Reshaping a minibinder against a bacterial protein-tyrosine-phosphatase

A proline at the start of a helix sits in the middle of this site on a protein-tyrosine-phosphatase from Pseudomonadota. The loop leading into it carries histidines and charged residues, and a second loop presents a pair of tyrosines. All structures and binding effects described here are computed, not measured.

Target sequence: MTKLLMVCMGNICRSPMAQAVAQKMAVEAGLAKQLHFDSAGTHAHHAGERPDPRAETTLSSRGYDAKRIRSRKIVLQDFERFDLILAMDSSNLTDLRRICPPPHLNKVRLFLDFADGITETEVPDPYYGNLAGFDRVLDLCEAGAGGLVKRWGSPNYTL

Starting binder, 65 residues: SKEEKKEILEELMDIVDDYKREYLFIFSDAKDRGESPEAIQRVERIIEILRRIFRILYDELEELE

Predicted starting complex, target first:
């Protein structure tokens, strides 16, 4: 069982969307017993909240579900428990590397490092924007999650 | 009672969250319509107040557990 943690600032938009997309793709690829996805925030501002309703609506429109996800702040145990910790943007990456115990720094990567066929390196924060911003985030989540699942579907994959 | 307090907190959290969720759509829609910066800022302030109320209720509920 390989465990991957998606991380953004508040854990209500980007990281729940990435979690929901990756989980569905893993199930569809027959990898549900090999891959486990979770999400967390660098900050606790939204702890206990459901995903942003604009994110939920956007996910539902493409057949994804995040209804059971609740926002939480990342804890130190997550750096040991998870095999990869995937930052949505460079600000998230900086925050994670600041608190990550040194032996686990190699686990902390940008989510879109795993995407194929795109030039974007970061998933932008859609919170303060219009609804089209959530569609763009979902496109990027599909690219990143697709790349993750494809890599674990290969017998020669190495981190 | 502790049980009665827990039920009230959960109900209040649901109400506050339902309003906040409504205002998030209002916010994005106002941006699409090009409403004034003042109007958008007012909606944003309402969302932030509701988020802070939810956080207070959440922390209180966590302390009961």
């Amino acid at each position: 069982m390989t465990k991957l943690l998606m991380v953004c600032m508040g854990n209500i938009c980007r990281s729940p969307m990435a979690q929901a997309v990756a989980q569905k793709m893993a199930v569809e690829a027959g990898l549900a017993k090999q891959l486990h996805f979770d999400s967390a925030g660098t900050h606790a501002h939204h702890a206990g909240e459901r995903p942003d309703p604009r994110a939920e609506t956007t996910l539902s429109s493409r057949g994804y579900d995040a209804k059971r996800i609740r926002s939480r702040k990342i804890v130190l145990q997550d750096f040991e428990r998870f095999d990869l910790i995937l930052a949505m943007d460079s600000s998230n990456l900086t925050d994670l590397r600041r608190i990550c115990p040194p032996p686990h720094l190699n686990k902390v990567r940008l989510f879109l490092d795993f995407a194929d066929g795109i030039t974007e390196t970061e998933v932008p924060d859609p919170y303060y924007g219009n609804l089209a911003g959530f569609d763009r985030v979902l496109d990027l989540c599909e690219a990143g999650a697709g790349g993750l699942v494809k890599r674990w579907g290969s017998p020669n994959y190495t981190l | 009672s502790k049980e009665e307090k827990k039920e009230i907190l959960e109900e209040l959290m649901d109400i506050v969250d339902d309003y906040k969720r409504e205002y998030l759509f209002i916010f994005s829609d106002a941006k699409d319509r090009g409403e004034s910066p003042e109007a958008i800022q007012r909606v944003e302030r309402i969302i932030e107040i509701l988020r802070r109320i939810f956080r207070i209720l959440y922390d209180e509920l966590e302390e009961l557990e």

The binder's first helix runs from the target's Glu49 and Arg50, across Pro53, to the tyrosine loop. Its second helix mainly meets the target loop from Ala44 to Glu49. Every swap is made in the binder, and each variant is built on and compared with the running best, initially the starting design.

Asp17Glu with Arg51Ala is predicted to be strongly deleterious. On the first helix, Asp17 forms a salt bridge with target Arg50, while on the second, Arg51 hydrogen-bonds to the backbone of target His45 and rests against His46. The variant cannot be placed reliably on the target, so its contacts are unknown, and neither swap can be singled out.

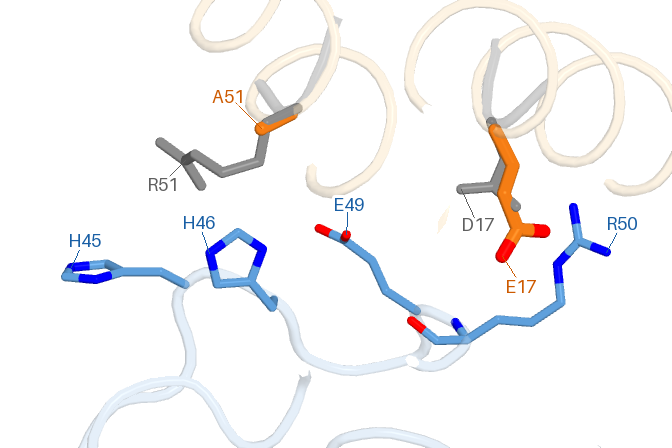
Asp17Glu and Arg51Ala, laid onto the earlier pose, with old side chains in gray, new ones in orange and target His45, His46, Glu49 and Arg50 in blue. These views use one predicted model apiece and draw its polar contacts as dashes; a bond that most other predictions lack is treated as absent in the text.

Lys31Ile is predicted to strengthen binding. Late in the first helix, the lysine's hydrogen bond to the backbone of target Tyr128 gives way to packing against Gly129. Glycine leaves its backbone exposed, and covering it with a compact nonpolar group may be worth more than a hydrogen bond from a flexible lysine. This variant becomes the running best.

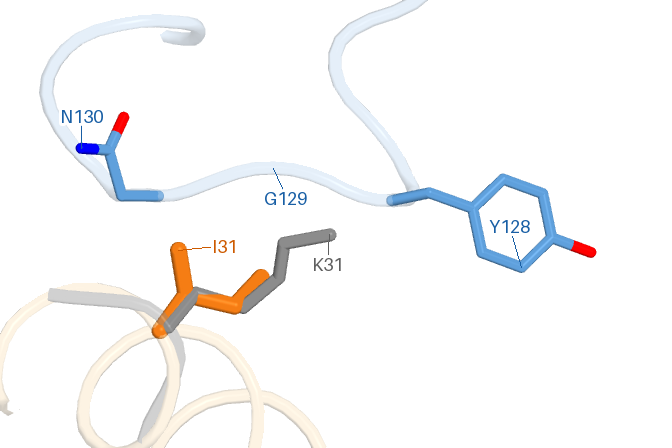
Lys31Ile beside target Tyr128, Gly129 and Asn130.

With Asp32Tyr and Tyr58Leu, computed binding goes down. Asp32 hydrogen-bonds to target Asn130, which the tyrosine only grazes. On the second helix, Tyr58 lies against target Ala47 and Gly48, which the shorter leucine hardly reaches. Either loss could explain the result.

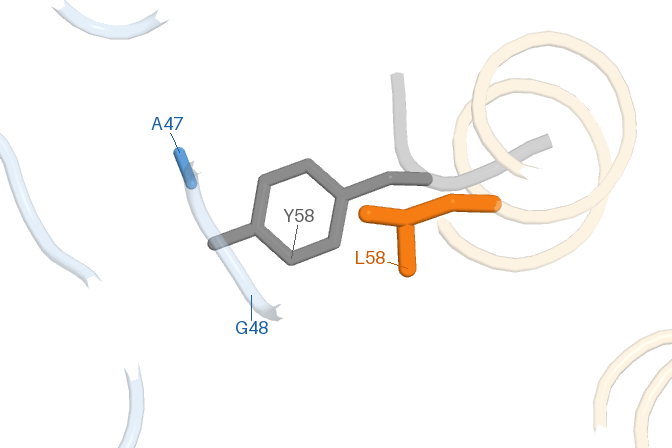
Tyr58Leu beside target Ala47 and Gly48.

Predicted affinity falls sharply with Leu24Glu and Tyr58Met. Leu24 nestles among target Pro53, Arg54 and Tyr127. Glutamate keeps touching Pro53 and hydrogen-bonds to Tyr127, but brings a negative charge close to target Asp52, which is probably costly. Met58 also loses target Ala47, so the blame may be shared.

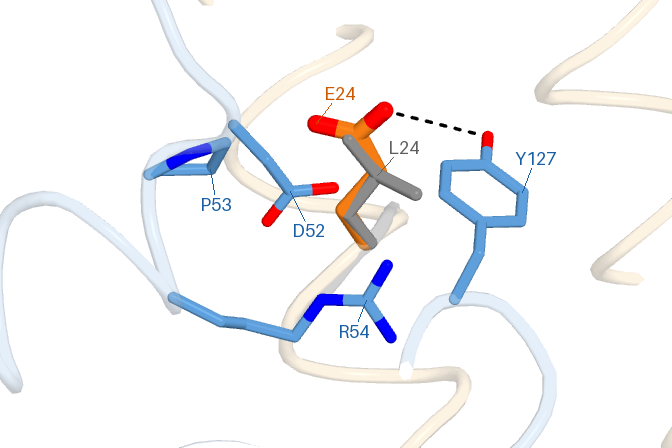
Leu24Glu among target Asp52, Pro53, Arg54 and Tyr127.

Phe25Met is expected to hurt. In the running best, the ring lies against target Pro53, Arg54 and Leu131, joining separate parts of the site. Methionine keeps the proline and arginine but misses Leu131, suggesting that hydrophobicity is not enough without the ring's breadth.

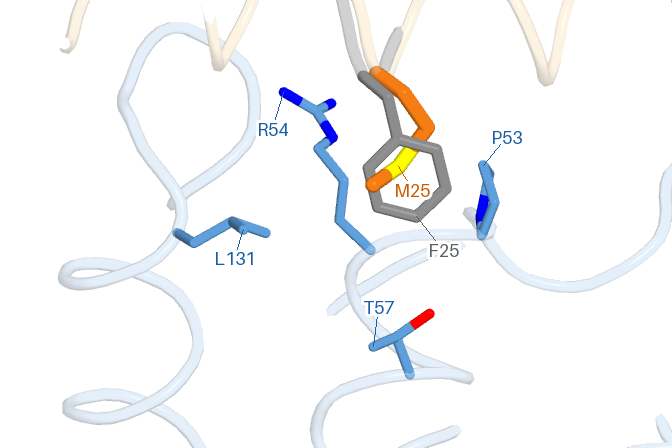
Phe25Met with target Pro53, Arg54, Thr57 and Leu131.

Together, Arg21Trp and Arg55Gln are predicted to weaken binding. Arg21 lies along target Arg50 and Pro53, hydrogen-bonds to the backbone of Pro51 and pairs with Glu56. Tryptophan preserves the packing but neither polar interaction, a plausible cost. Meanwhile binder position 55 shifts its hydrogen bond from the backbone of target Ala44 to that of Ala47 and settles against His45 and His46. The effects cannot be separated here.

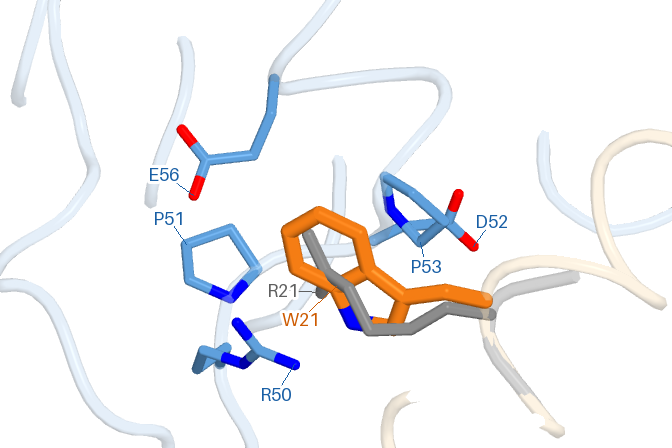
Arg21Trp with target Arg50, Pro51, Pro53 and Glu56.

Phe25Arg sends computed binding far down. Arginine only brushes target Pro53 and abandons Arg54 and Leu131. The disruption spreads: binder Leu24 loses target Arg54, and binder Ser28 loses its hydrogen bonds to target Arg54 and Gly129. A positive charge seems ill suited to a largely nonpolar patch bordered by another arginine.

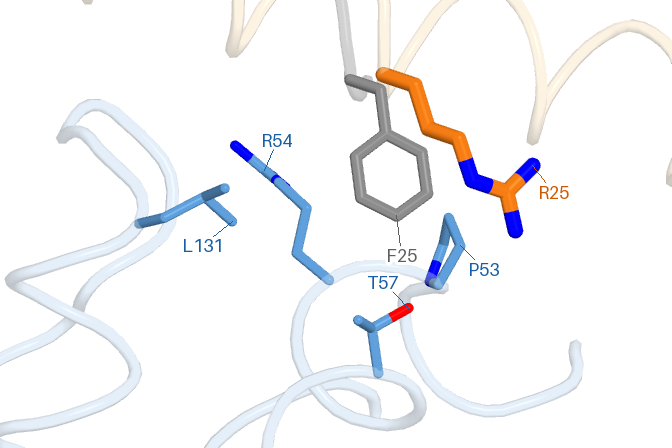
Phe25Arg near target Pro53, Arg54, Thr57 and Leu131.

Arg21Val is predicted to be highly deleterious. Valine still touches target Pro53, but loses Arg50 and has no polar group to offer Pro51 or Glu56. As a lone swap, it points to the value of arginine's reach and charged tip, although valine's modest helix propensity may add to the cost.

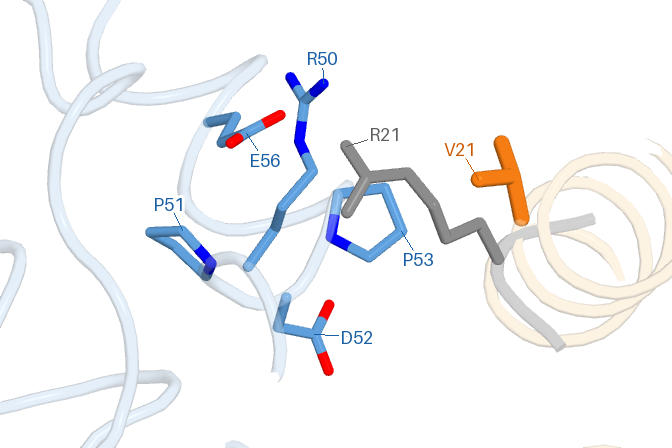
Arg21Val near target Arg50, Pro51, Pro53 and Glu56.

When Arg21Trp comes with Glu44Phe, predicted affinity falls steeply. Tryptophan again forfeits the polar bonds to target Pro51 and Glu56. On the second helix, Phe44 retains the glutamate's contact with target Tyr128 and adds Tyr127. More packing evidently does not guarantee improvement, and the contacts do not explain why this pair fares worse than the earlier tryptophan variant.

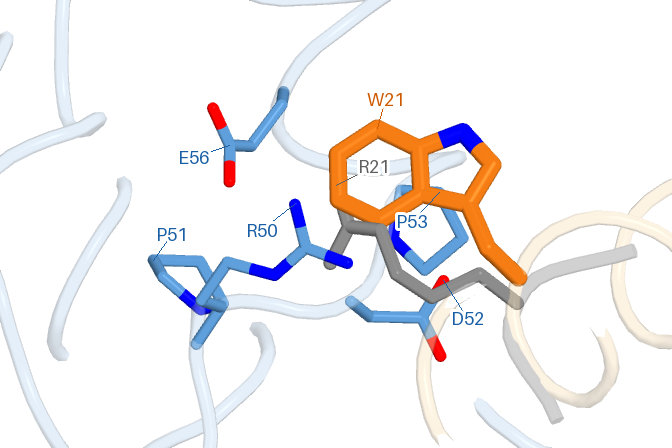
Arg21Trp alongside target Arg50, Pro51, Pro53 and Glu56.

Phe27Ile plus Asp32Ser is expected to hurt. Phe27 leans on target Tyr128, whereas isoleucine leaves that ring and merely skims target Arg54. Serine, shorter than aspartate, loses the hydrogen bond to target Asn130. Both swaps reduce contact with the tyrosine loop, and either may be responsible.

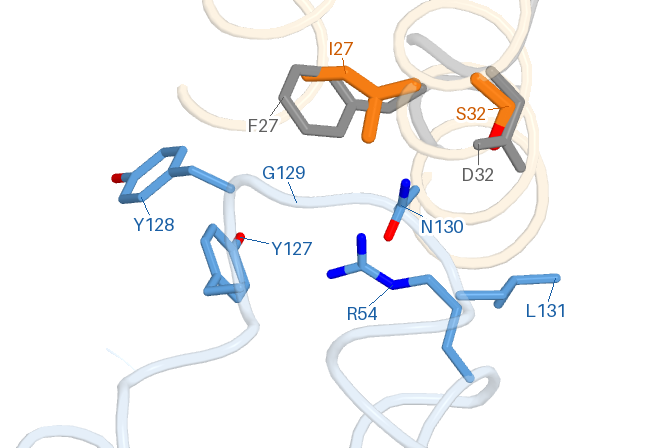
Phe27Ile and Asp32Ser with target Arg54 and Tyr127 through Leu131.

Leu24Ile with Phe27Arg is predicted to weaken binding greatly. Ile24 keeps target Pro53 and Arg54 but loses Tyr127, while Arg27 exchanges contact with target Tyr128 for likely repulsion from Arg54. Nearby, binder Phe25 parts from target Leu131 and binder Ser28 loses its hydrogen bonds, so this whole stretch of helix appears less well seated.

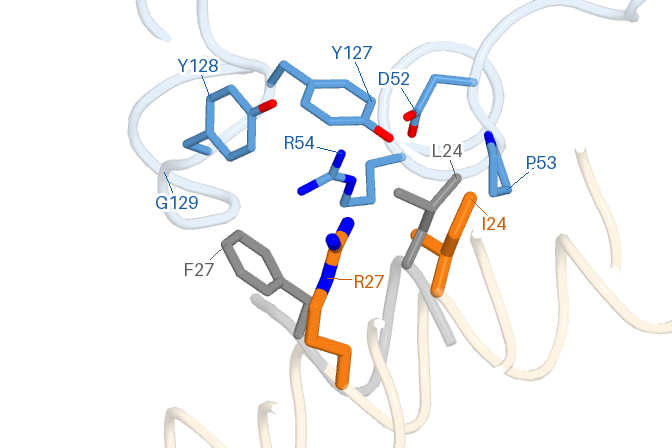
Leu24Ile and Phe27Arg with target Pro53, Arg54, Tyr127 and Tyr128.

Computed binding drops a long way with Phe25Asn. The small polar amide makes only glancing contact with target Pro53 and Arg54, and none with Leu131. Methionine, which preserves more of the packing, costs less than asparagine or arginine, consistent with a need for a large nonpolar surface here.

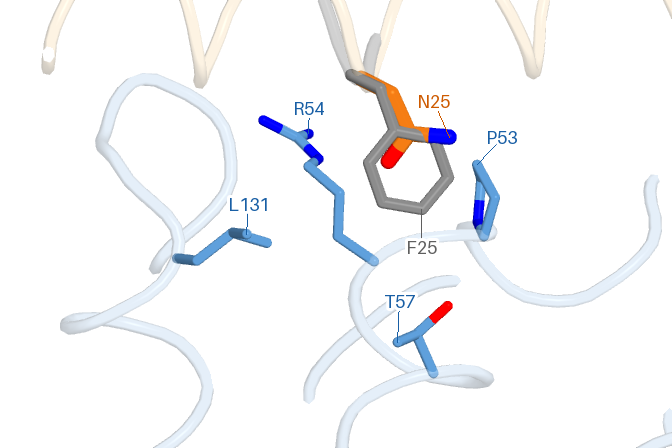
Phe25Asn beside target Pro53, Arg54, Thr57 and Leu131.

Asp17Asn is predicted to be deleterious. The swap keeps the shape but removes the charge, relieving a close approach to target Glu49 while giving up the salt bridge to Arg50. Asparagine makes no lasting contact, and the result suggests that the lost attraction outweighs the repulsion.

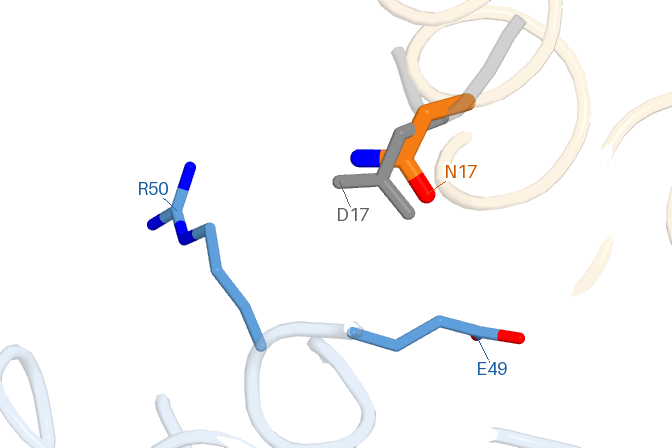
Asp17Asn near target Glu49 and Arg50.

Ile31Pro is expected to hurt badly. Contact with target Gly129 disappears, binder Asp32 loses target Asn130, and binder Glu44 loses target Tyr128. Proline lacks the backbone amide hydrogen that a helix relies on, so local distortion could explain why the effects extend beyond its own position.

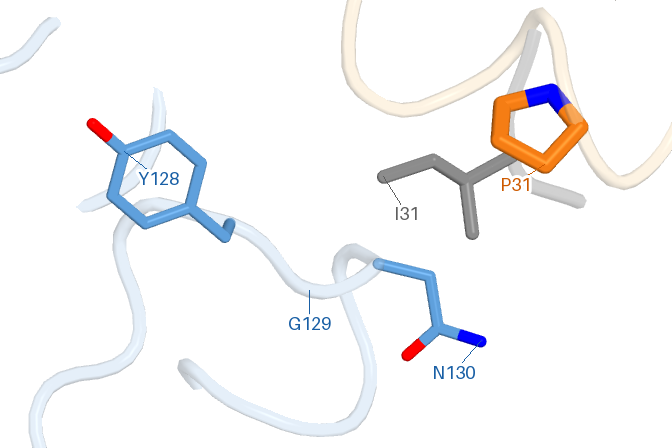
Ile31Pro near target Tyr128, Gly129 and Asn130.

Tyr58Trp is predicted to be neutral. Tryptophan covers target Ala47 and Gly48 as tyrosine does, while binder Arg55 moves its backbone hydrogen bonding from target Ala44 to His45 and Ala47. Either flat ring seems to suit these small loop residues. The running best keeps Tyr58.

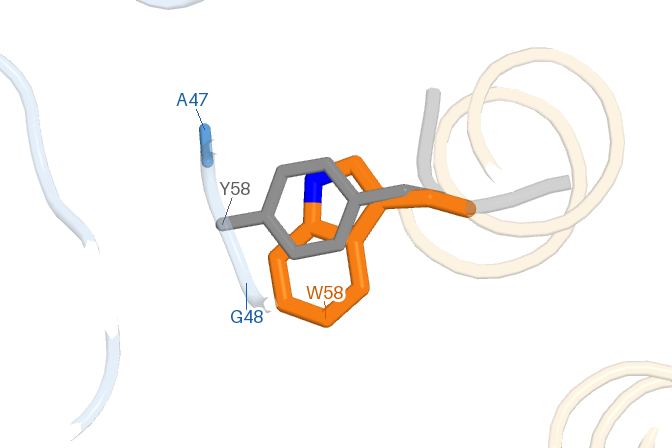
Tyr58Trp beside target Ala47 and Gly48.

With Ser28Asn, predicted affinity falls sharply. Serine hydrogen-bonds to target Arg54 and the backbone of Gly129 while fitting against Asn130 and Leu131. Asparagine retains Arg54 and Leu131 but loses the others, and binder Leu24, Phe25 and Ile31 all give up some packing. The larger side chain probably wedges the surfaces apart.

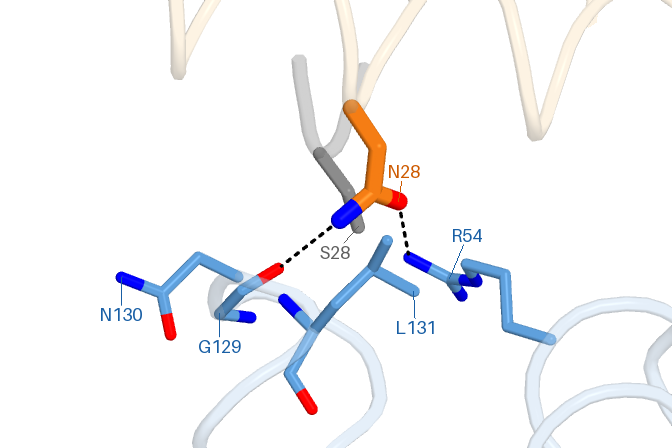
Ser28Asn among target Arg54, Gly129, Asn130 and Leu131.

Arg21Lys is predicted to weaken binding severely. Lysine still touches target Pro53 and remains near the positive Arg50, yet makes neither the hydrogen bond to Pro51 nor the salt bridge with Glu56. Charge alone appears insufficient: it probably takes arginine's longer reach and broad guanidinium group to engage both partners.

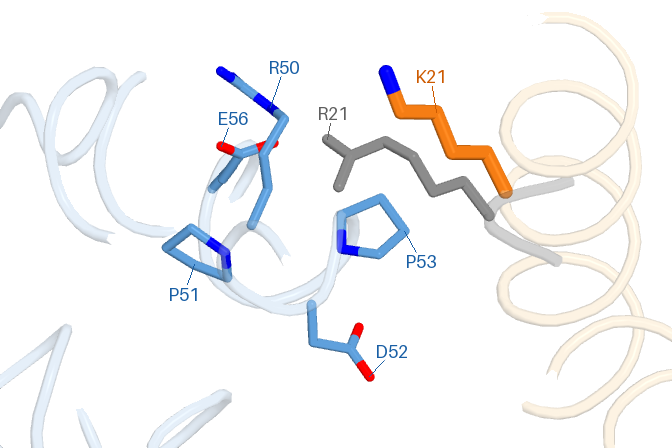
Arg21Lys with target Arg50, Pro51, Pro53 and Glu56.

With Phe54Tyr and Arg55Gln, computed binding goes up. Binder Tyr54 keeps the ring's packing against target Gly48 and Glu49 and adds a hydrogen bond to the Gly48 backbone. Gln55 leaves target Ala44, rests against His45 and His46, and hydrogen-bonds to the Ala47 backbone. Neutral polar groups plausibly suit this exposed backbone, but neither swap is tested alone, so the credit belongs to the pair. Both join Ile31 in the running best.

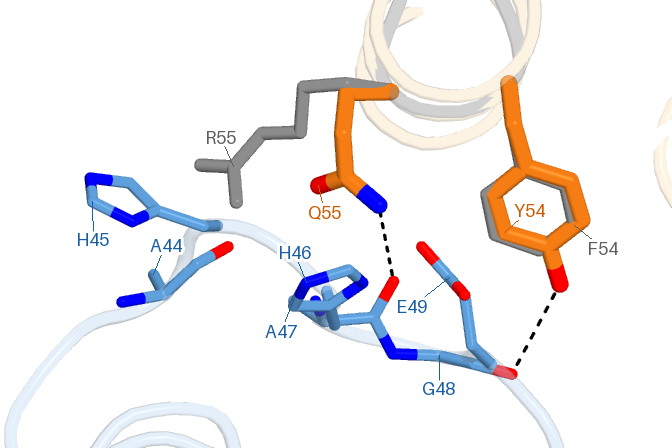
Phe54Tyr and Arg55Gln along the target loop from Ala44 to Glu49.

Arg21Phe with Ala30Leu is predicted to be deleterious. Phenylalanine lies against target Arg50 and Pro53 but cannot replace the polar bonds to Pro51 and Glu56, and a new hydrogen bond from binder Gln55 to target Glu49 does not compensate. Binder position 30 has no persistent target contact before or after, making position 21 the likelier cause, though an indirect effect of leucine remains possible.

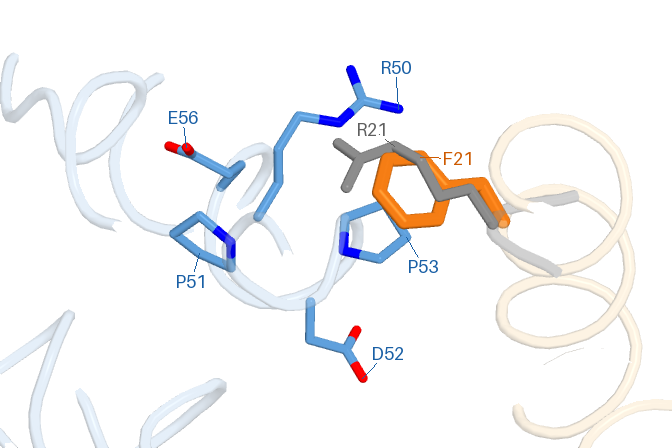
Arg21Phe beside target Arg50, Pro51, Pro53 and Glu56.

The best design overall carries Lys31Ile, Phe54Tyr and Arg55Gln. Its predicted binding is far better than that of the starting design, and its interface is modelled with confidence.

Final sequence: SKEEKKEILEELMDIVDDYKREYLFIFSDAIDRGESPEAIQRVERIIEILRRIYQILYDELEELE

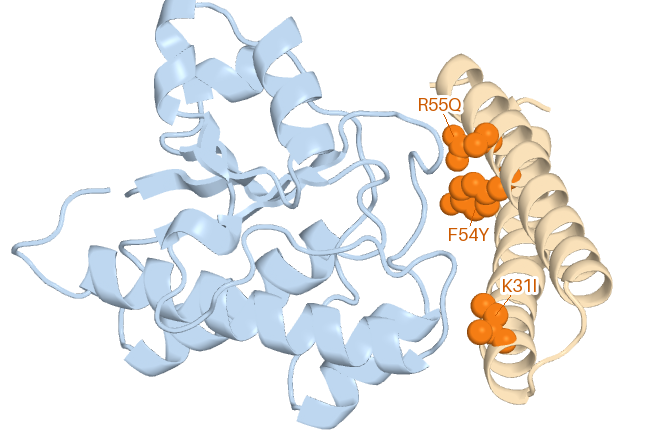
The final complex, with the target in pale blue, the binder in pale orange and the side chains that differ from the start as orange spheres.

Against this target, the predictions favor a first helix fitted closely around target Pro53 and Arg54. On the binder, that means arginine at 21 to reach the target's Pro51 backbone and Glu56, a broad nonpolar ring at 25, and a small serine at 28 linking target Arg54 to Gly129. Aspartate at 17 is favored for its pairing with target Arg50, and isoleucine at 31 for covering target Gly129. Binder Leu24, Phe27, Asp32 and Arg51 also look worth keeping, though the evidence for them comes only from paired swaps.

On the second helix, the predictions favor side chains that lie along the target's histidine-bearing loop and bond to its backbone, as Tyr54 and Gln55 do together, with tyrosine or tryptophan packing at 58. They argue against new like charges beside target Asp52 or Arg54, polar residues at binder position 25, extra bulk at 28, proline at 31, and replacements for Arg21 that offer only its charge or only its packing.